The copper-binding protein and an antibody Fv: single and combined mutations across the interface

The binder covers one face of a small copper ion binding protein from Streptomyces, a face formed by two helical stretches and the loops beside them. Acidic side chains are plentiful there, with small hydrophobic patches between them. The binder is an antibody Fv, and both of its variable domains reach this face. Structures and binding outcomes alike are computed estimates; none has been measured.

Target sequence: MSTQTITTYAVSGMSCGHCKATLTKVIGELDGVTGVEVDLRAGQVSVSSSTEPDDALIAEVVDEAGYEVTGRA
Starting binder, heavy then light variable domain: VH: QVQLVQSGAEVKKPGESLKISCKGSGYTFEDHFIGWVRQKPGKGLEWVGIIDIKKDKPRYSPSFQGLVTFSADKSSSTAYLQWSSLQASDTAIYYCARGLGGKARHALDVWGQGTTVTVSS VL: QSVLTQPPSASGTPGQRVTISCSGGSSKKGLLFVNWYQQLPATAPKLLIYNSDDHASGVSDRFSGSKSGTSASLAISGLQSVDEADYFCAALDVKLRVRLFGGGTKLTVL

Predicted structure:
């Protein structure tokens, strides 16, 4: 029914598998987010959402988790 | 020993400026955020905001945006909270506190003793 | 400034277990990065629990945190008179997109 949008963020500081689990959990709890995929090698996080993502909120959540959004990829 | 020591109590009149300080010791100052938290007499805690010391990047609570300025001096391990024009409603205790390193960087694990600011005519 | 919802007071007798709740506004997803602080009279707050259930350094295992859906809880087991204090939660409210403290809970040990 709803259209899904995939937005990819460049994220620095990701070095291990715990990063994937942490970011998947905290970003996945945001309203409108339907999926999260973490690519540790590329340093990227792809967010699937039913609405336009709030880049500032994503950046804040990633920052709280201990990482940094450096932009959209 | 990790410690934050704040400047002393201030009594001011409405319209005056003020800059209070928060000096950290016993840790690498720039590796931790500094948060500022207000507590009005008999009330709870309120975020004023937080500053990323390493990047010199403040983030203010919406209710304080445009009313205060955060700054820091890495060489003296000191953070500052500043008003350009105080109001009576600014009367409160202002705490600085250190965020955890690494993860959970907005969790405030070490607190200063607080600076009491009284603004009255 | 909006506040997270906490009961204004709680009480218990020595040895009992008490819980203090914390919830956001109307958001169904609720809160992220929940922290709990203890404030003894005339002192600065002290971090007890961060990230919902992790203990701050030196904090007794009598304190525990949990999060379920849209709310979070602090539990204090083996209640002692020294636990009498104000307790505040803090979190990111995902609906309001803002970090908030709870209104605080005054715990009385009877």
């Amino acid at each position: 029914m709803s259209t899904q949008t995939i937005t990819t963020y460049a994220v620095s500081g990701m070095s291990c598998g715990h990063c994937k689990a942490t970011l998947t959990k905290v970003i996945g709890e945001l309203d409108g987010v339907t999926g999260v995929e973490v690519d540790l090698r590329a340093g990227q996080v792809s967010v699937s959402s039913s609405t336009e993502p709030d880049d500032a909120l994503i950046a804040e959540v990633v920052d709280e988790a201990g990482y940094e959004v450096t932009g959209r990829a | 020993q990790v410690q934050l020591v704040q400047s002393g109590a201030e009594v001011k009149k409405p319209g005056e400026s003020l800059k209070i300080s928060c000096k950290g010791s016993g840790y690498t100052f720039e590796d931790h955020f500094i948060g500022w938290v207000r507590q009005k007499p008999g009330k709870g805690l309120e975020w004023v905001g937080i500053i990323d010391i390493k990047k010199d990047k403040p983030r203010y609570s919406p209710s304080f945006q445009g009313l205060v300025t955060f700054s820091a001096d890495k060489s003296s391990s000191t953070a500052y909270l500043q008003w350009s024009s105080l109001q009576a409603s600014d009367t409160a205790i202002y705490y600085c506190a250190r965020g955890l390193g690494g993860k959970a960087r907005h969790a405030l694990d070490v607190w200063g003793q607080g600076t009491t600011v009284t603004v009255s005519s | 400034q909006s506040v997270l919802t906490q009961p204004p007071s709680a009480s218990g007798t020595p040895g009992q277990r008490v819980t203090i709740s914390c919830s956001g506004g109307s958001s169904k997803k609720g809160l992220l990065f929940v922290n709990w602080y203890q404030q003894l009279p005339a002192t600065a707050p002290k971090l007890l629990i961060y990230n919902s259930d992790d203990h701050a350094s030196g904090v007794s295992d009598r304190f525990s945190g949990s999060k379920s859906g849209t709310s979070a809880s602090l539990a204090i087991s083996g209640l002692q008179s020294v636990d009498e204090a104000d307790y505040f939660c803090a979190a990111l409210d995902v609906k309001l997109r803002v970090r908030l403290f709870g209104g605080g809970t005054k715990l009385t040990v009877l």

Residues are counted sequentially along each chain, and the prefixes H: and L: mark the binder's chains; residues without a prefix belong to the target. In the starting design, CDR-H2 places H:K55 and H:R59 in salt bridges with E68 and D63. In CDR-H3, H:R105 pairs with D63 and H:H106 lies against E64. On the light chain, L:F33 of CDR-L1 fills a patch made by V26, V61, E64 and A65, while L:R97 and L:R99 of CDR-L3 pair with D54, E60 and E64. Each candidate below is compared with the parent, the best design so far.

A mutation is made in CDR-L1: L:L32N. The predicted outcome for binding is no change, and the parent stays. L:L32 rests on E29, whereas the asparagine makes only slight contact with E29 and L30. The salt bridges from H:K55 to E68 and from L:R99 to E60 disappear, but H:K103 now lies against H18 and L:S27 hydrogen-bonds to D31. These gains may offset the losses.

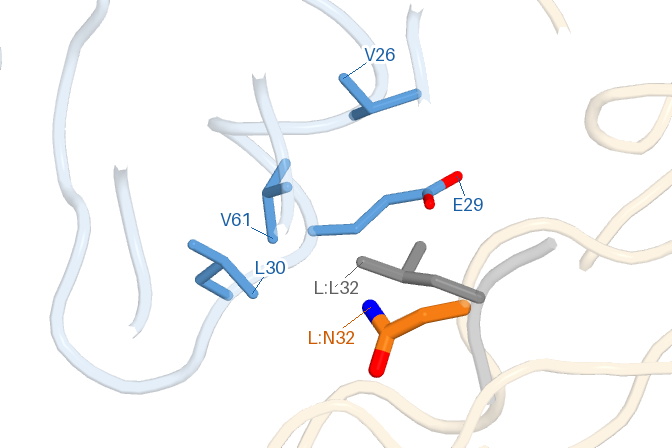
Close-up of L:L32N with target residues V26, E29, L30 and V61; the old side chain is gray, the new one orange and the target's residues blue. Only one of the repeated predictions is pictured each time, with dashes for its possible hydrogen bonds; the discussion ignores those that don't recur across predictions.

The L:K29N mutation, also in CDR-L1, is predicted to spare affinity for the target; the parent is kept. L:K29 only grazes G28, E29, L30 and D31, and the asparagine has no lasting contact. With so little contact to lose, a neutral result is unsurprising.

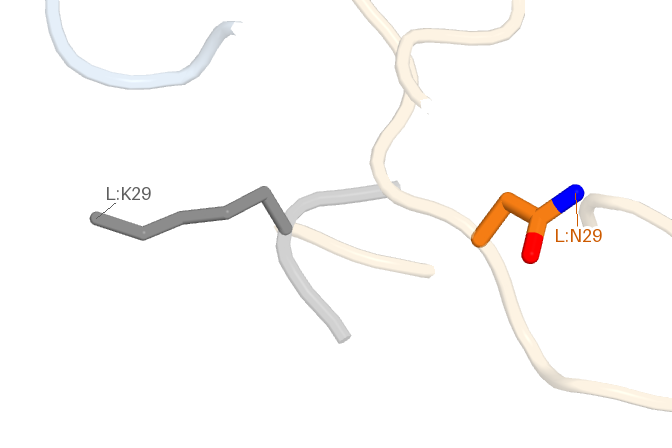
Close-up of L:K29N, with the old binder laid onto the new pose and no target residue close enough to be drawn.

The next candidate joins H:A107L in CDR-H3, L:F33L in CDR-L1 and L:R99T in CDR-L3, and its predicted affinity shows a loss. The parent remains. It has L:F33 on the V26 patch, L:R99 paired with E60 and E64, and H:A107 only just meeting E64. The candidate's pose is too uncertain for its contacts to be read. Losing an aromatic ring and a positive charge may both matter, but the mutations cannot be separated.

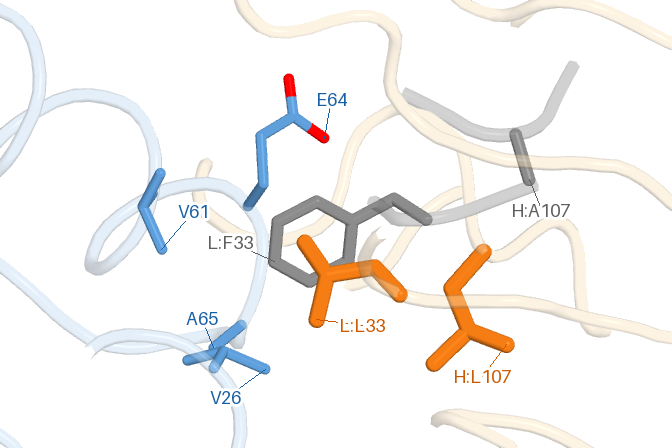
Close-up of L:F33L and H:A107L with target residues V26, V61, E64 and A65.

Next come H:R105Y, L:F33H and L:V94Y together; relative to the parent, predicted binding deteriorates, and the candidate is set aside. H:R105 pairs with D63 and hydrogen-bonds to the backbone of D63 and Y67, L:F33 fills its patch, and L:V94 of CDR-L3 touches L30. The new pose is again unreliable. The tyrosine at H:105 lacks arginine's charge, a plausible cost beside D63, though no single mutation can be blamed.

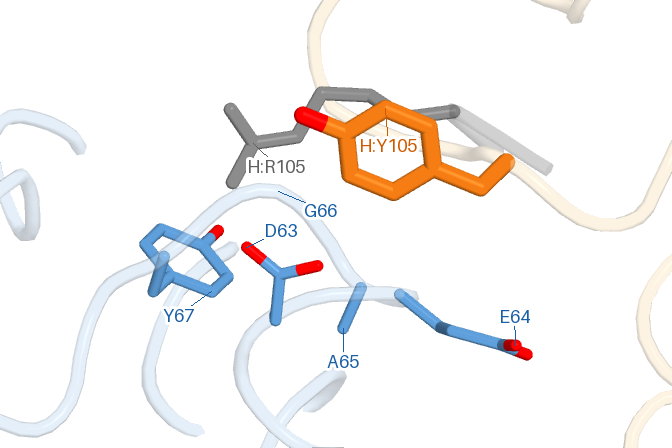
Close-up of H:R105Y with target residues D63, E64, A65, G66 and Y67.

The L:S27T form of the binder is predicted to grip the target just as tightly, so the parent is unchanged. This CDR-L1 position has no steady target contact with either residue. Elsewhere H:D52 comes close to D63, a pairing of like charges, without visible effect on the outcome. Threonine is only slightly larger than serine and similarly polar, which fits the result.

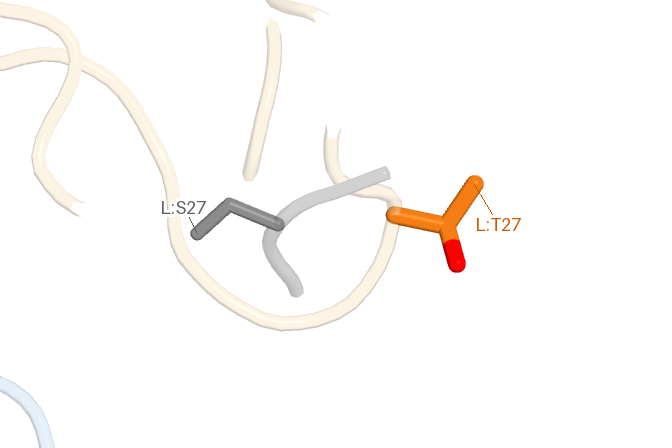
Close-up of L:S27T, with the old binder laid onto the new pose and no target residue close enough to be drawn.

Under L:F33N, predicted affinity goes down, and the parent stays. The phenylalanine covers V26, V61, E64 and A65; the asparagine's contacts cannot be placed with confidence. Here the position is changed alone, so the loss belongs to it. A likely reason is that a small polar side chain replaces a large aromatic one over a partly hydrophobic patch.

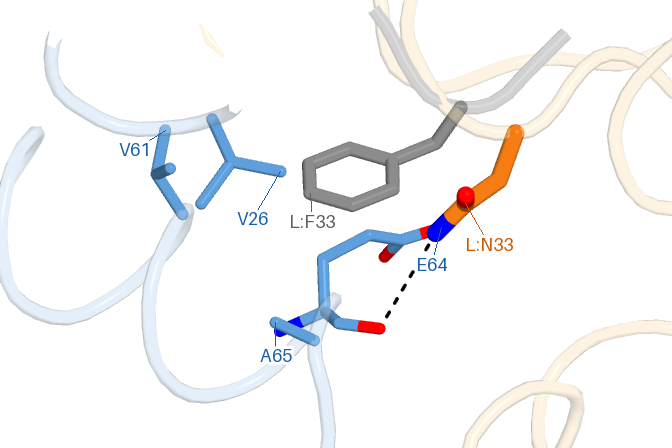
Close-up of L:F33N with target residues V26, V61, E64 and A65.

Three mutations are made to the binder at once: H:A104Q in CDR-H3, L:L32P in CDR-L1 and L:R99G in CDR-L3. The predicted outcome is no change, and the parent is retained. H:Q104 keeps the backbone hydrogen bond to E64, while L:P32 and L:G99 lose steady contact. The whole pose shifts, and H:R105, H:H106 and L:L92 gain contacts with E64 as H:K55 loses E68. The new contacts may compensate for the lost ones.

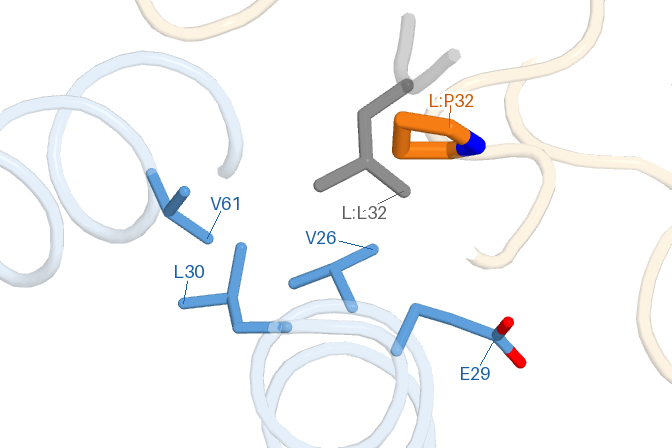
Close-up of L:L32P with target residues V26, E29, L30 and V61.

The L:R99N mutation is predicted to compromise affinity for the target, and the parent stays. The arginine lies against E60 and pairs with E60 and E64; the asparagine makes no steady contact. New salt bridges from L:D53 and L:D54 to K25 do not rescue the design. The missing positive charge beside two glutamates is a probable cause.

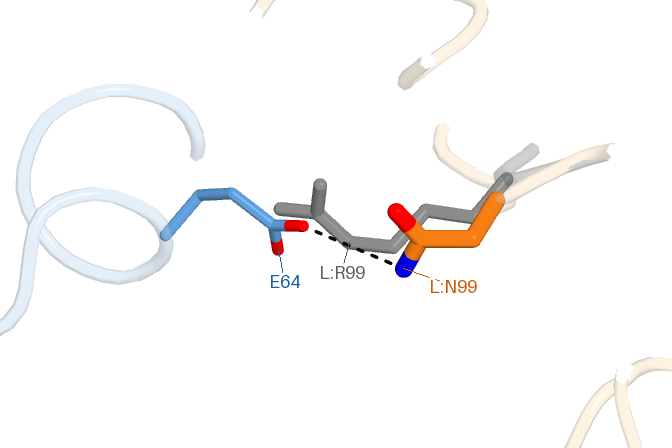
Close-up of L:R99N, with the old binder laid onto the new pose and target residue E64.

For the H:R59K candidate, in CDR-H2, predicted affinity is at parity with the parent, which is kept. Arginine and lysine both form a salt bridge with D63. The shared positive charge probably accounts for the match.

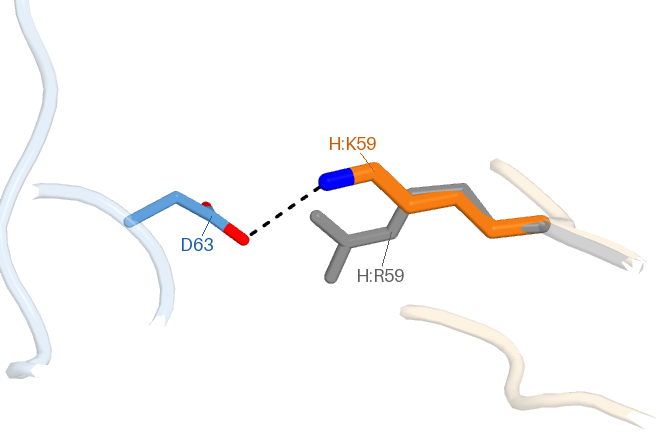
Close-up of H:R59K, with the old binder laid onto the new pose and target residue D63.

Next come H:H106A in CDR-H3, L:F33Y in CDR-L1 and L:L92F in CDR-L3; relative to the parent, predicted binding improves. All three are carried forward in a new parent. H:A106 gives up most of the contact with E64. L:Y33 keeps the whole phenylalanine patch and adds a hydrogen bond to the backbone of V61. L:F92 moves from L57 to E60 and E64, and L:V94 now touches L57. A tyrosine that stays aromatic and gains a polar group may help, but the three contributions are not separated.

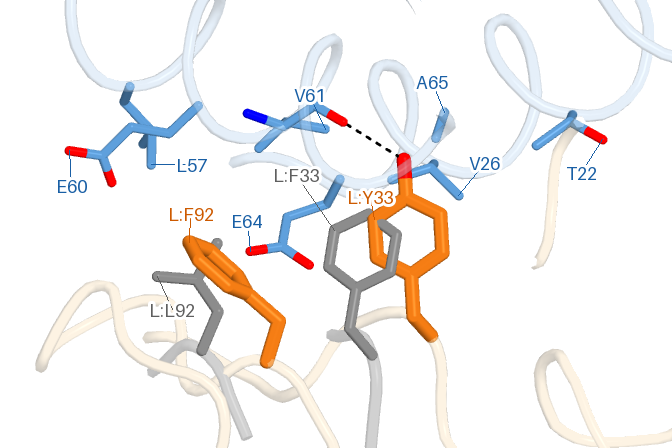
Close-up of L:F33Y and L:L92F with target residues T22, V26, L57, E60, V61, E64 and A65.

The H:R105Q form of the binder is predicted to grip the target just as tightly, and the parent does not change. The arginine pairs with D63, hydrogen-bonds to its backbone and rests on G66; the glutamine keeps only G66. Meanwhile H:R59 settles against D63, H:F33 meets G66 and H:G102 gains a backbone hydrogen bond to Y67. These neighbors may cover for the lost charge.

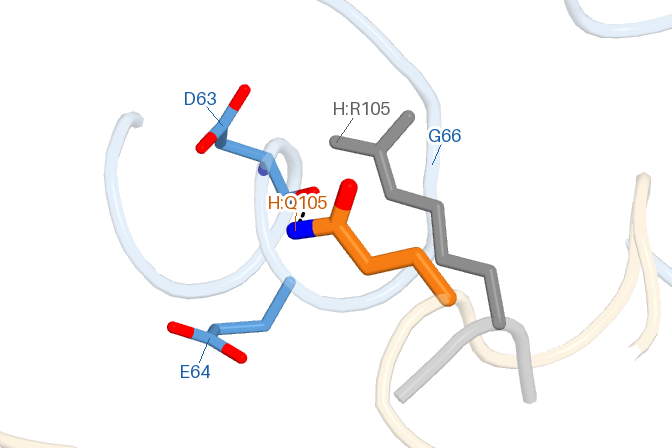
Close-up of H:R105Q with target residues D63, E64 and G66.

Under L:R97K, in CDR-L3, predicted affinity goes down, so the parent stays. Both residues pair with D54 and rest on L57, so the local contacts do not explain the loss. The one recorded difference lies elsewhere: H:K55 no longer pairs with E68.

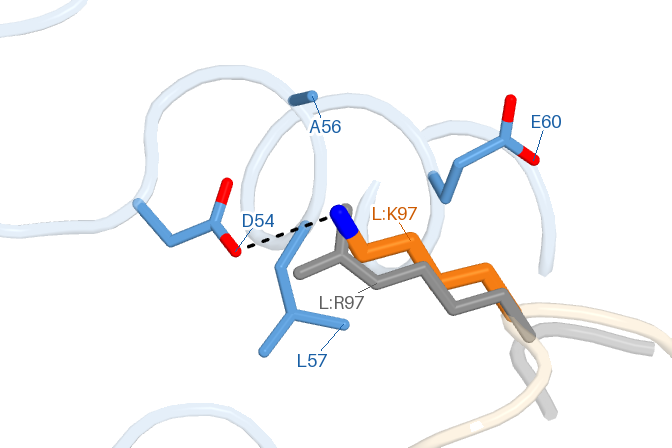
Close-up of L:R97K with target residues D54, A56, L57 and E60.

A mutation is made in CDR-L1: L:Y33P. The predicted outcome for binding is a large decline, and the parent is kept. The tyrosine's hydrogen bond to V61 goes, and proline has only faint contact with V26 and E64. The pose shifts, and H:R59 loses D63 while L:K67, a framework residue, loses E29. Removal of the aromatic ring is a likely contributor.

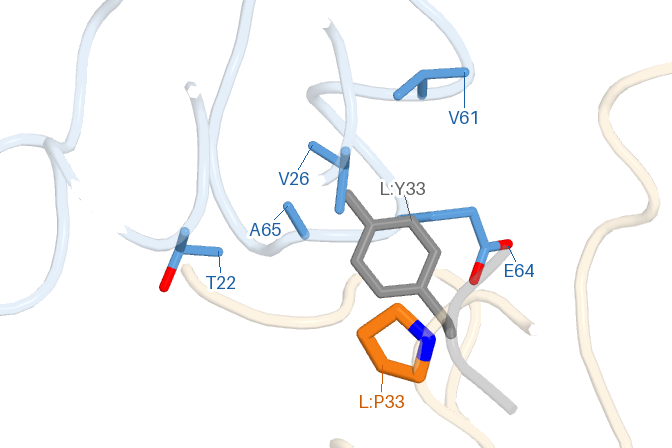
Close-up of L:Y33P with target residues T22, V26, V61, E64 and A65.

The L:V94P mutation, in CDR-L3, is predicted to boost affinity for the target by a large margin, and it joins the parent. Valine and proline both touch L30 and L57, so the contacts at this position do not explain the gain. Elsewhere H:K55 now pairs with D63 and H:K103 forms a backbone hydrogen bond with A65, while L:Y33 loses A65 and L:F92 loses E64. The new heavy-chain contacts may be part of the reason.

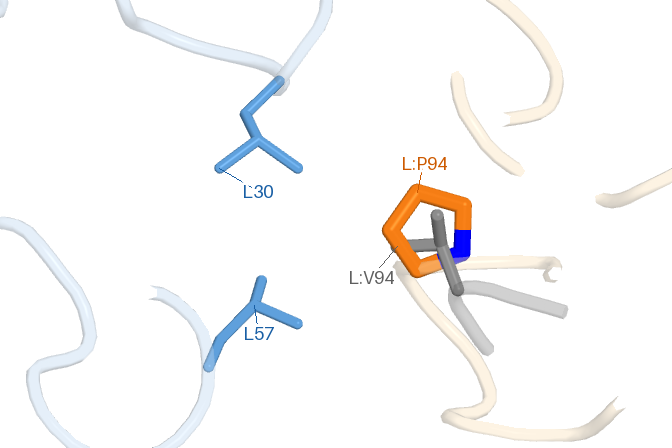
Close-up of L:V94P with target residues L30 and L57.

For the H:G102D candidate, in CDR-H3, the predicted affinity shows a large loss, and the parent stands. The glycine sits lightly by A65 and G66; the aspartate turns up against C16. H:K55 loses D63 and H:K103 loses its bond with A65, though H:K57 gains a salt bridge with D63. Adding a negative charge near an acidic surface is a plausible penalty.

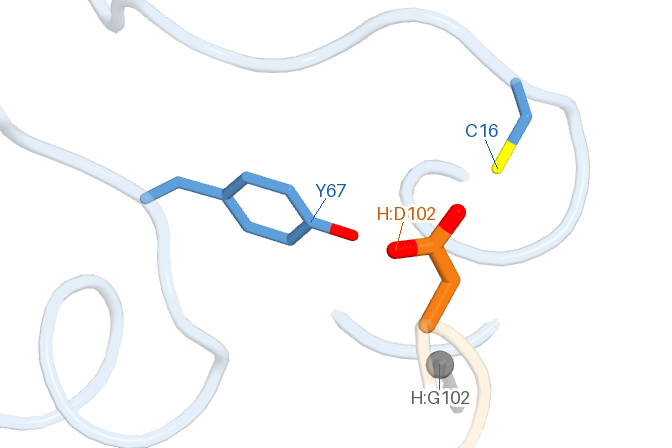
Close-up of H:G102D, with the old binder laid onto the new pose and target residues C16 and Y67.

Next comes H:K103Y, also in CDR-H3; relative to the parent, predicted binding deteriorates sharply, and the parent is retained. Both residues lie against H18, but the tyrosine lacks the backbone hydrogen bond with A65. Salt bridges from H:R59 and L:R97 to E60, and from H:R105 to D63, also vanish. The loss of a positive charge facing an acidic surface may contribute.

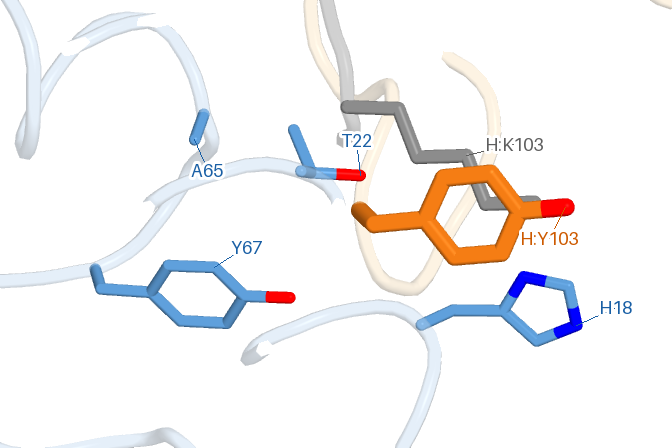
Close-up of H:K103Y with target residues H18, T22, A65 and Y67.

The L:K29I form of the binder is predicted to grip the target far less tightly, and the parent stays. In this parent L:K29 is well engaged: its side chain hydrogen-bonds to the backbone of G28 and V33 and lies against E29, and its own backbone bonds to D31. The isoleucine's contacts cannot be read reliably. It has neither charge nor polar group to replace the lysine's, a probable reason for the loss. The earlier L:K29N was neutral in a parent where the lysine had little contact.

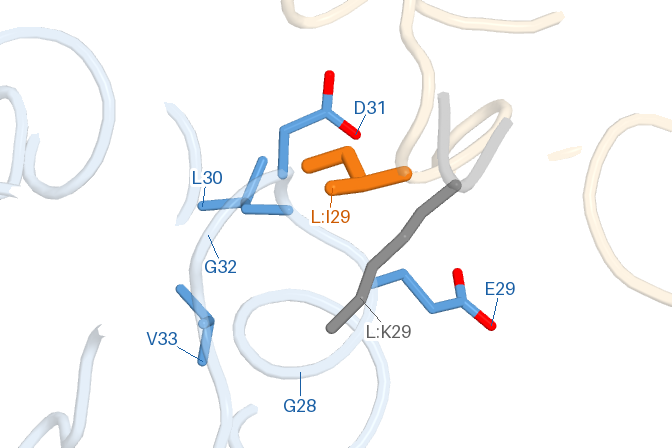
Close-up of L:K29I, laid onto the earlier design's pose, with target residues G28, E29, L30, D31, G32 and V33.

Under L:L32V, in CDR-L1, predicted affinity goes up, and the mutation is carried forward. The leucine touches V26, E29, L30 and V61, while the valine keeps only V26. In exchange L:K29 lies against D31 and L:K67 against E29. The smaller side chain may leave the lysines more room beside these acids.

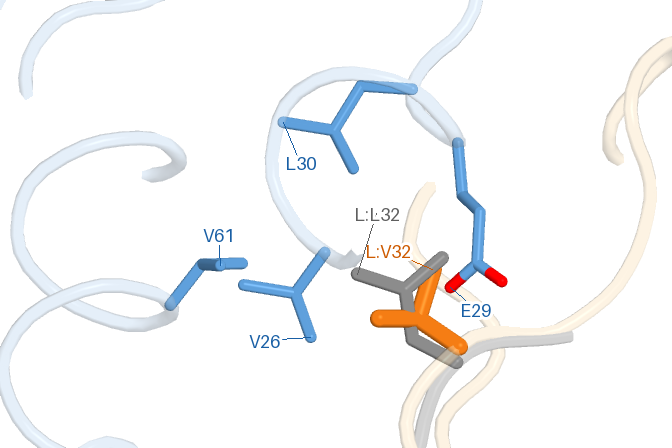
Close-up of L:L32V with target residues V26, E29, L30 and V61.

This last candidate is the best design overall, predicted to bind far better than the starting one. It carries H:H106A, L:L32V, L:F33Y, L:L92F and L:V94P, and its interface is modelled with confidence.

Final binder, heavy then light variable domain: VH: QVQLVQSGAEVKKPGESLKISCKGSGYTFEDHFIGWVRQKPGKGLEWVGIIDIKKDKPRYSPSFQGLVTFSADKSSSTAYLQWSSLQASDTAIYYCARGLGGKARAALDVWGQGTTVTVSS VL: QSVLTQPPSASGTPGQRVTISCSGGSSKKGLVYVNWYQQLPATAPKLLIYNSDDHASGVSDRFSGSKSGTSASLAISGLQSVDEADYFCAAFDPKLRVRLFGGGTKLTVL

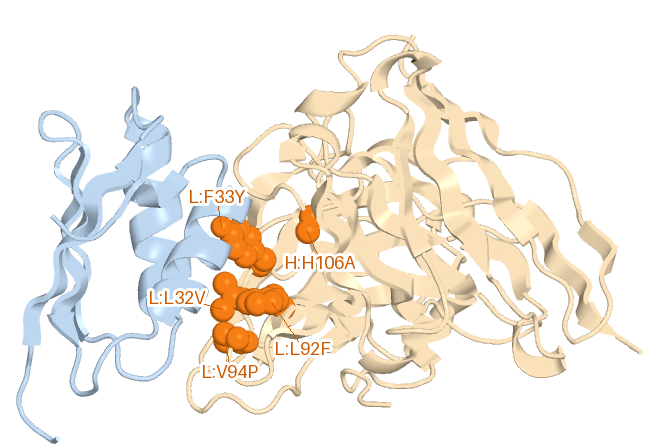
The whole final complex, with the target pale blue, the binder pale orange and the side chains that differ from the start as orange spheres.

Taken together, the predictions favor a binder that sets positive charge against the target's acids and an aromatic ring over its hydrophobic patch. At L:33 tyrosine is the best residue seen, though it arrived with two other mutations; asparagine and proline each cost affinity alone. L:94 favors proline, and L:32 a compact valine, although other residues at L:32 were tolerated earlier. Lysine suits L:29 once it is engaged with the loop from G28 to V33, and H:103 beside H18 and A65.

Among the arginines, L:97 is preferred over lysine facing D54 and E60, and L:99 over asparagine near E64, though glycine at L:99 passed without loss in a combined candidate. H:59 accepts either basic residue against D63, and H:105 tolerates glutamine. The separate worth of H:A106 and L:F92 remains open. What the predictions advise against is an acid at H:102, loss of the aromatic ring at L:33, and removal of the lysines at H:103 and, in the improved design, L:29.